Student: The site on ribosomal silencing factor RsfS mixes aromatic and aliphatic side chains with charged groups and exposed loop backbone. How does an antibody Fv cover the greasy parts while satisfying the polar ones?

The target is: MEKMIKKIHELLLDKKAQDIVTLSLKEVTTIADYFIVATGTSSTHINALSEHIEKELAKEHVYPKHKEGKLRGEWVLMDYTDIVIHIFNKELRSYYDLERIWNDAKRIEI

The starting binder is: VH: EVQLVESGGGLVQPGGSLKLSCAASGFTISKEFMNWVRQAPGKGLEWVARINSKWLGSDTYYADSVKDRFTISRDDSKNTAYLQMNNLKTEDTAVYYCARLEIFDTFGFDYWGQGTLVTVSS VL: QTVVTQEPSLTVSPGGTVTLTCGSSTGAVTTGNYPNWVQQKPGQAPRGLIGSTSNRVSGTPARFSGSLLGGKAALTLSGVQPEDEAEYYCLLLGSSYDVFGGGTKLTVL

Structure prediction before any mutation:
Amino acid sequence: MEKMIKKIHELLLDKKAQDIVTLSLKEVTTIADYFIVATGTSSTHINALSEHIEKELAKEHVYPKHKEGKLRGEWVLMDYTDIVIHIFNKELRSYYDLERIWNDAKRIEI
Amino acid sequence: EVQLVESGGGLVQPGGSLKLSCAASGFTISKEFMNWVRQAPGKGLEWVARINSKWLGSDTYYADSVKDRFTISRDDSKNTAYLQMNNLKTEDTAVYYCARLEIFDTFGFDYWGQGTLVTVSS
Amino acid sequence: QTVVTQEPSLTVSPGGTVTLTCGSSTGAVTTGNYPNWVQQKPGQAPRGLIGSTSNRVSGTPARFSGSLLGGKAALTLSGVQPEDEAEYYCLLLGSSYDVFGGGTKLTVL
């Protein structure tokens, strides 16, 4: 789990994602163990981040259970079961503010 | 195919209570935003309440006109949303629609039910 | 409290072009309000047309287009058909609650 989080964090950094935050939900809810939240600067950038993660994880036979948002590229959600990746544009990240919604979640330093 | 079917409407006296149901099929209700919208006779649409997806903590929001009297909820095992209406007033008389707000690609109200009539009268 | 304002009624000839507008009492409408357009024909349930300013939902005919115009949301119908006679509601999304406009009655003559 920690190894997979570090890998996803590195993949996001490789493609210049902004404001990468990892939240532990293990003591808060059963919907996932971790959220990884990042900001992309454009729909093209957000989709490139998502595609990069998907391609690199597929090399290790890790596939998402569910994906949403690629058509518009404003909020892309990648559900890897225990880890859910959220890539927002700046406006939607501020609008939904997952860190406030999940304020009981522990912030994990990578 | 996506369907939304409301039920539970009827005639009730002022001060009474009703619980509306919105049964969903063709999608997983906990992964979407679900809304109640009402329309009083001869009037326009009024947004009533929203429950956000599980990804956003299933947070709930209400119009000022119904706050503290109405409660939106969701039962994931039944794929059904609810609107508990307490302390009903004559101005709550309306057709109540449930609607899905698609939030990833369109940010649009893409599916609506046919509505259920609530009449609050002495 | 936010008030969302629409023209009460508009008339257009079949084949014509008409633009409906949607303004906010709190200031200029932006993409951050995620303007929605909803159609309702007499005796029927509402039907979503447009989300997030310009995004047609599934089944919305191409003659419907959404935009921002002069600090308002706008719905433009090009090549209007008789079946487009309906009431059209604008909806502006907020972070904690949403507001419908009063609706525009579109008559096709």

Tutor: All the structures and outcomes here are a model's predictions, plausible but untested by experiment. Binder residues carry H: or L: for the heavy or light chain, target residues have no prefix, and numbering is sequential along each chain. Each design is compared with the incumbent, the best so far.

Student: What does H:F33T/L:Y34L do, in CDR-H1 and CDR-L1?

Tutor: Predicted binding is about the same, so the start remains the incumbent. Threonine gives up the phenylalanine's contact with Y96, while leucine lies against Y95 where tyrosine met L92. H:W55 also picks up W75. Neither original ring seems essential.

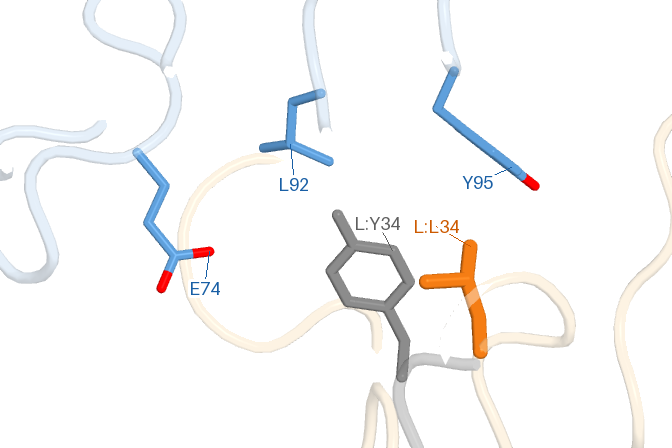
L:Y34L is shown near L92 and Y95, with the old side chain gray, the new one orange and target residues blue. These views use one predicted model apiece and draw its polar contacts as dashes; some don't hold up in repeat predictions, and the text doesn't count them.

Student: And H:W55P/L:S95I, in CDR-H2 and CDR-L3?

Tutor: That is a large predicted loss. H:W55 normally rests on the strand residues F35, L77 and V84, and its backbone hydrogen-bonds to W102, whereas L:S95 only grazes Y95. The variant cannot be placed reliably. Proline, lacking both the broad ring and a backbone NH, is the likelier culprit, though the edits are not separated.

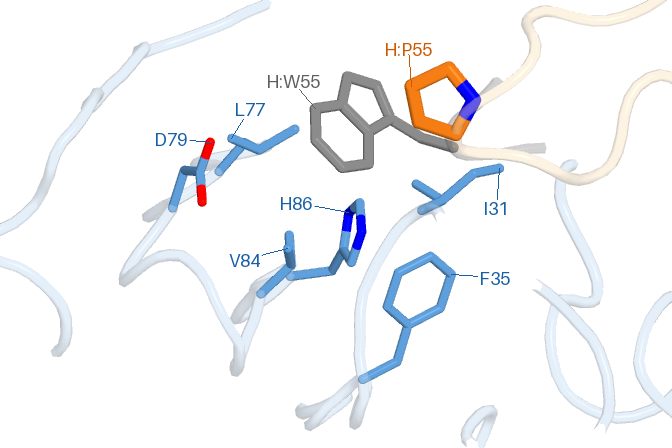
H:W55P is shown with F35, L77 and V84.

Student: What about H:W55R/L:Y34L?

Tutor: Predicted binding is much weaker, again with no dependable binding geometry. Since L:Y34L is tolerated in the earlier pairing, suspicion falls on arginine, which would bring a charge onto a largely hydrophobic patch.

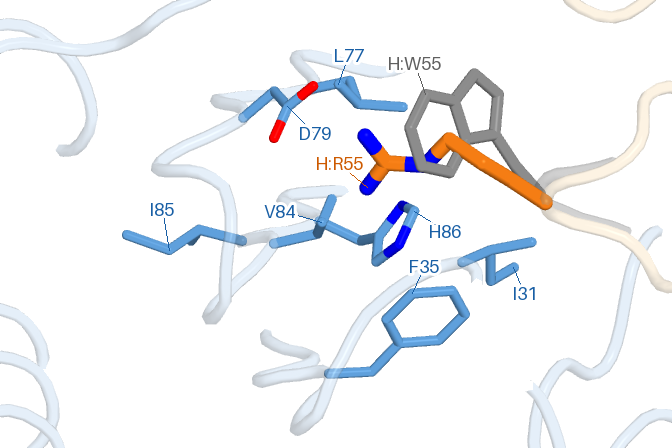
H:W55R is overlaid on the earlier design's pose, beside F35, L77 and V84.

Student: How does H:K31Y/H:D105E fare, in CDR-H1 and CDR-H3?

Tutor: It brings a predicted gain and becomes the incumbent. Where lysine has no steady partner, H:Y31 lies against H66 and hydrogen-bonds to D79. H:D105 bonds to the backbone of L71 and R72 but sits near the like-charged E68. Glutamate, one carbon longer, avoids that approach and extends the bonding to G69 and K70, as suits a carboxylate facing backbone NH groups. Either edit may help, despite lost contacts elsewhere with G69, L92 and Y95.

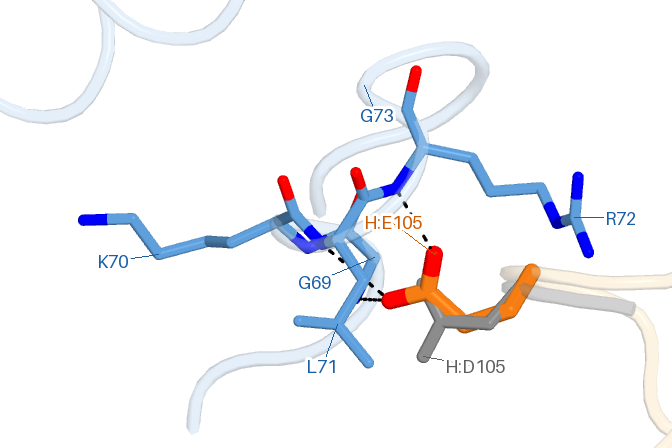
H:D105E is shown beside the target loop from G69 to G73.

Student: From there, what does H:K54Y/H:E105S do?

Tutor: The predicted loss is large. In CDR-H2, tyrosine touches I31 just as lysine does. Serine, however, keeps only a bond from its own backbone to R72 and loses the glutamate's hold on the loop, probably because it is short and uncharged.

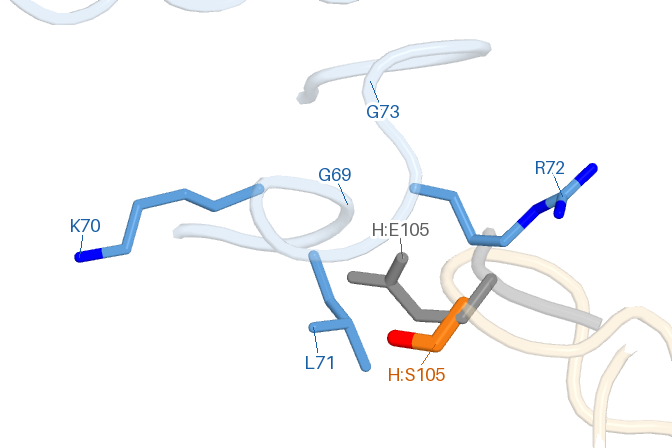
H:E105S is shown with G69, K70, L71 and R72.

Student: And H:W55Q/L:Y34F?

Tutor: Binding is predicted to be much weaker. L:F34 preserves the contacts with L92 and Y95. H:Q55 still reaches F35, L77 and H86 and keeps the backbone bond to W102, but loses V84. That modest change hardly explains the outcome; perhaps a polar amide covers these residues far less well than an indole.

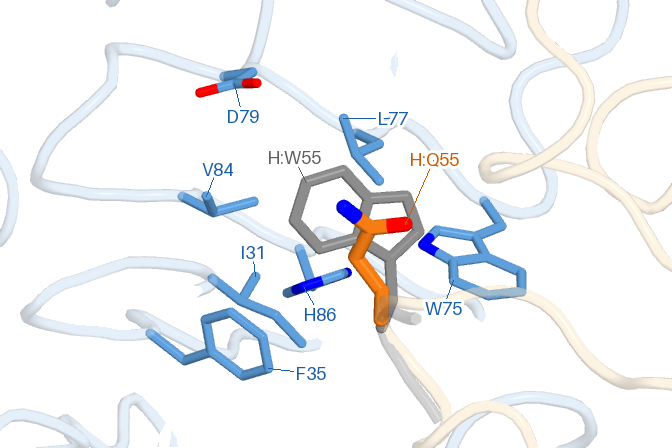
H:W55Q is shown among F35, L77, V84 and H86.

Student: What comes of H:G57A/H:T106Q, in CDR-H2 and CDR-H3?

Tutor: Predicted binding is stronger, and both edits carry forward. Glycine only brushes I101 and W102, while alanine settles against W102. Glutamine gives up threonine's faint contact with R72, and H:F107 regains L92. A methyl group meeting an aromatic ring is a plausible reason, though it is not tested alone.

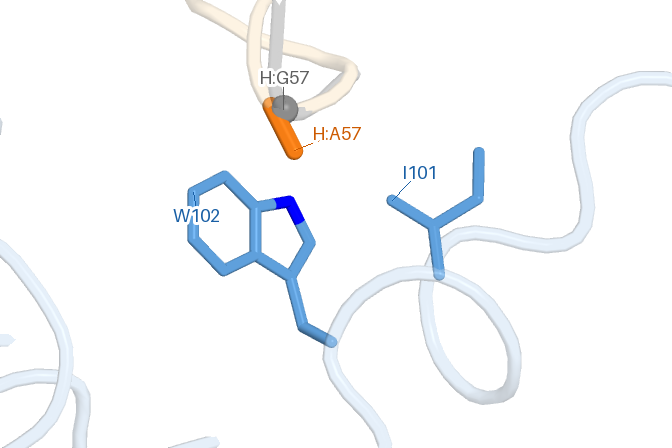
H:G57A is shown next to I101 and W102.

Student: How about H:A57F/H:E105K?

Tutor: A large predicted loss follows, and the model finds no trustworthy placement. Lysine cannot accept hydrogen bonds from the loop backbone as glutamate does, and phenylalanine may be too bulky where alanine meets W102. Either could be responsible.

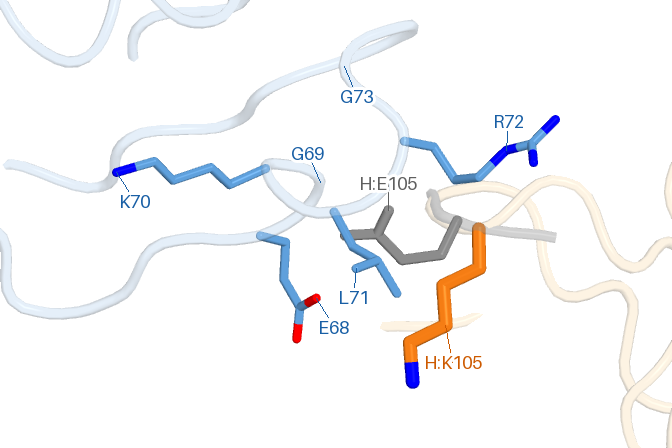
H:E105K is shown with the target stretch from E68 to G73.

Student: What happens with H:E105W/L:S95L?

Tutor: Predicted binding is far weaker. Tryptophan leaves the loop for the helix residue Y95, which L:L95 also contacts. H:F107 loses L92 and Y96, and H:L56 loses L98. New contacts elsewhere with I31, G69 and R72 apparently cannot make up for these and the glutamate's hydrogen bonds.

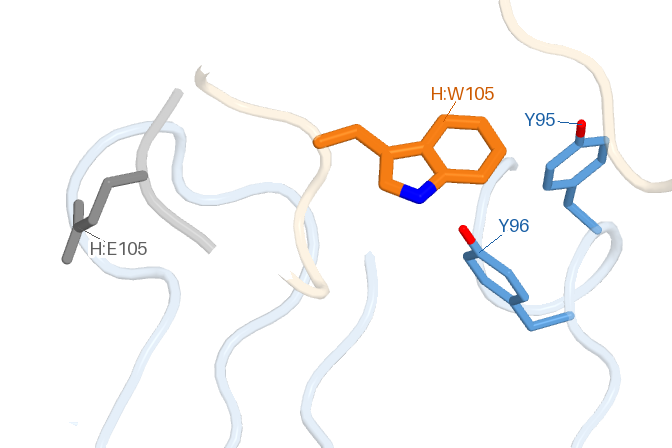
H:E105W is shown near Y95 and Y96, with the old binder overlaid on the new pose.

Student: And H:F104H/L:S95F, in the two CDR3 loops?

Tutor: The prediction is essentially unchanged, so the incumbent stays. Histidine keeps phenylalanine's contacts with E68, W75 and L77, suggesting that another flat ring can serve. L:F95 lies against Y95 and Y96 and makes a backbone hydrogen bond to Y95. Among the losses, L:Y34 leaves Y95 and L:N55 no longer bonds to R72, so the effects may cancel.

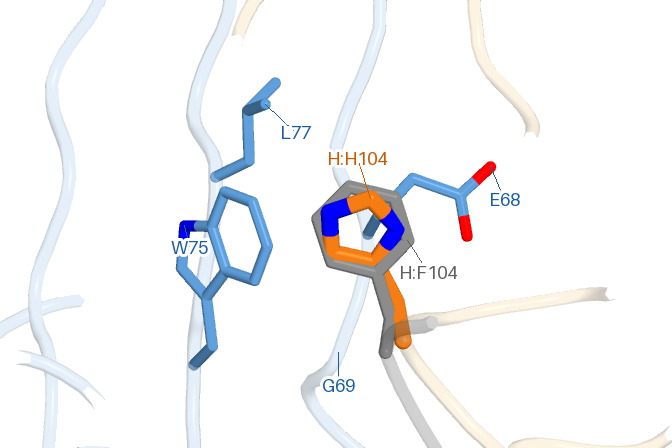
H:F104H is shown with E68, G69, W75 and L77.

Student: What does H:F33D/H:E102Q do, in CDR-H1 and CDR-H3?

Tutor: It gives a predicted gain, making it the new incumbent. H:E102 sits near E68, so neutral glutamine plausibly relieves repulsion. H:D33 gives up Y96, while L:T31 and the backbone of L:G32 gain hydrogen bonds to E91. Hydrophobic contacts with F35, L92 and L98 also lapse, so the benefit may be polar, although neither edit can take sole credit.

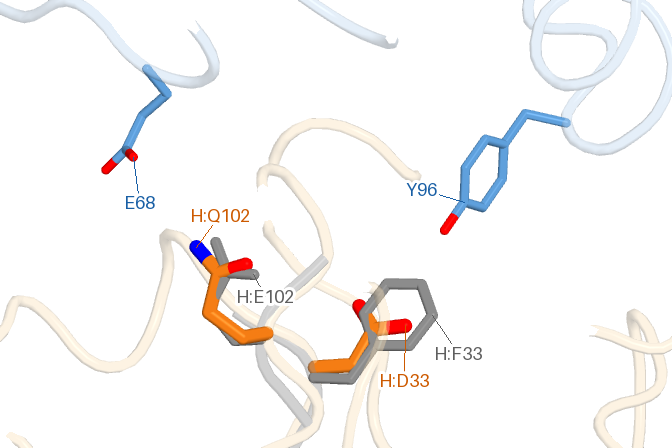
H:F33D/H:E102Q is shown with E68 and Y96.

Student: What about the CDR-H3 neighbours, H:I103P/H:F104Q?

Tutor: Together they cause a large predicted loss. Both original residues rest on W75, and neither replacement does. Proline turns to K70 and the backbone of L71, glutamine only skims E68 through L71, and H:E105 loses G69. The loop seems to rearrange, at a cost that a new salt bridge from H:E32 to K70 does not repay.

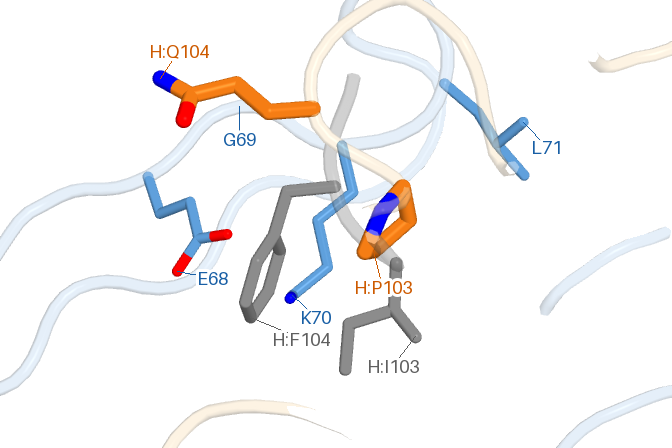
H:I103P/H:F104Q is shown beside E68 through L71, with the old binder overlaid on the new pose.

Student: How does H:K54A/H:F104I compare?

Tutor: Predicted binding is weaker. Alanine still touches I31, and isoleucine still meets E68, W75 and L77. Elsewhere, H:W55 trades W75 for I31 and F35, and H:Q102 gains a hydrogen bond to E68, but bonds from H:E105 to R72 and L:G94 to Y95 disappear. A branched side chain may seat the interface less well than a ring.

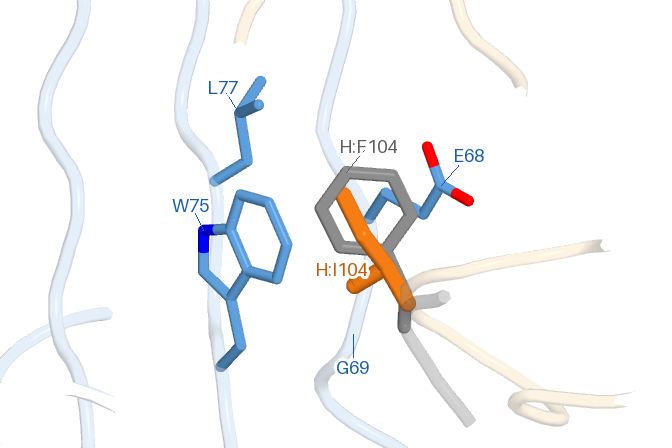
H:F104I is shown against E68, W75 and L77.

Student: And H:K54I/H:F104Q?

Tutor: This is also a predicted loss. Isoleucine retains I31, glutamine retains E68, W75 and L77, H:W55 regains F35, and L:S52 adds a hydrogen bond to R72. The contacts do not explain the result; losing either the ring or the lysine could matter.

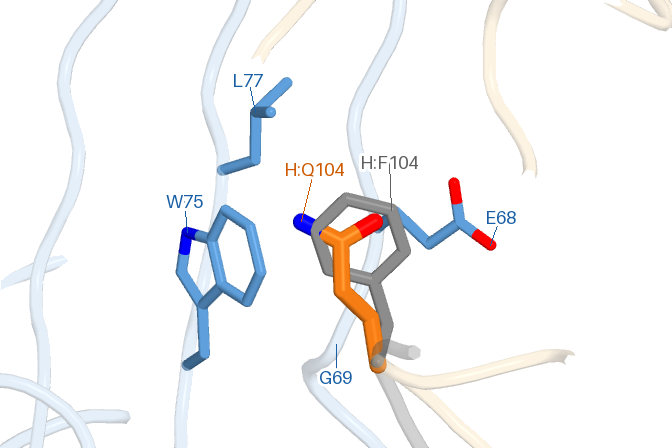
H:F104Q is shown near E68, G69, W75 and L77.

Student: Which design comes out best overall?

Tutor: The one carrying H:K31Y/H:F33D/H:G57A/H:E102Q/H:D105E/H:T106Q, whose predicted binding is much stronger than the start's, with a confidently modelled interface.

Its sequence is: VH: EVQLVESGGGLVQPGGSLKLSCAASGFTISYEDMNWVRQAPGKGLEWVARINSKWLASDTYYADSVKDRFTISRDDSKNTAYLQMNNLKTEDTAVYYCARLQIFEQFGFDYWGQGTLVTVSS VL: QTVVTQEPSLTVSPGGTVTLTCGSSTGAVTTGNYPNWVQQKPGQAPRGLIGSTSNRVSGTPARFSGSLLGGKAALTLSGVQPEDEAEYYCLLLGSSYDVFGGGTKLTVL

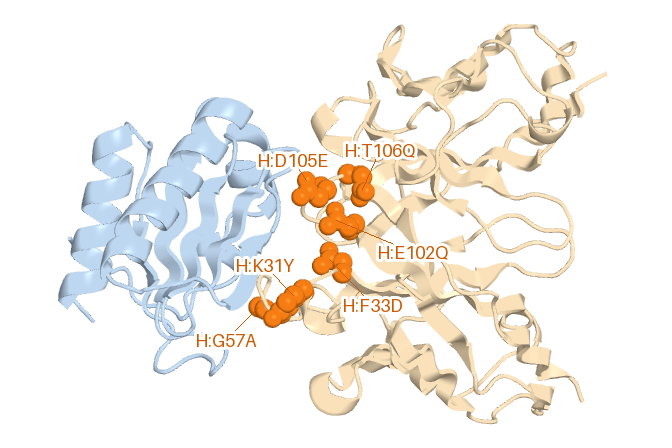
The whole final complex is shown with the target pale blue, the binder pale orange and side chains that differ from the start as orange spheres.

Student: So what does this target want from a binder?

Tutor: The predictions favor tryptophan at H:55 over L77 and V84, and glutamate at H:105 along the backbone from G69 to R72. Around W75 they favor H:L56, H:I103 and a flat ring at H:104, while H:F107 and L:Y34 cover the helix bearing Y95. Tyrosine at H:31 against H66, a small alanine at H:57 against W102 and a neutral residue at H:102 near E68 all accompany gains, though paired edits leave individual credit uncertain. The predictions argue against proline or polar replacements at H:55, against serine, lysine or tryptophan at H:105, and, more tentatively, against losing the ring at H:104 or crowding E68 with negative charge.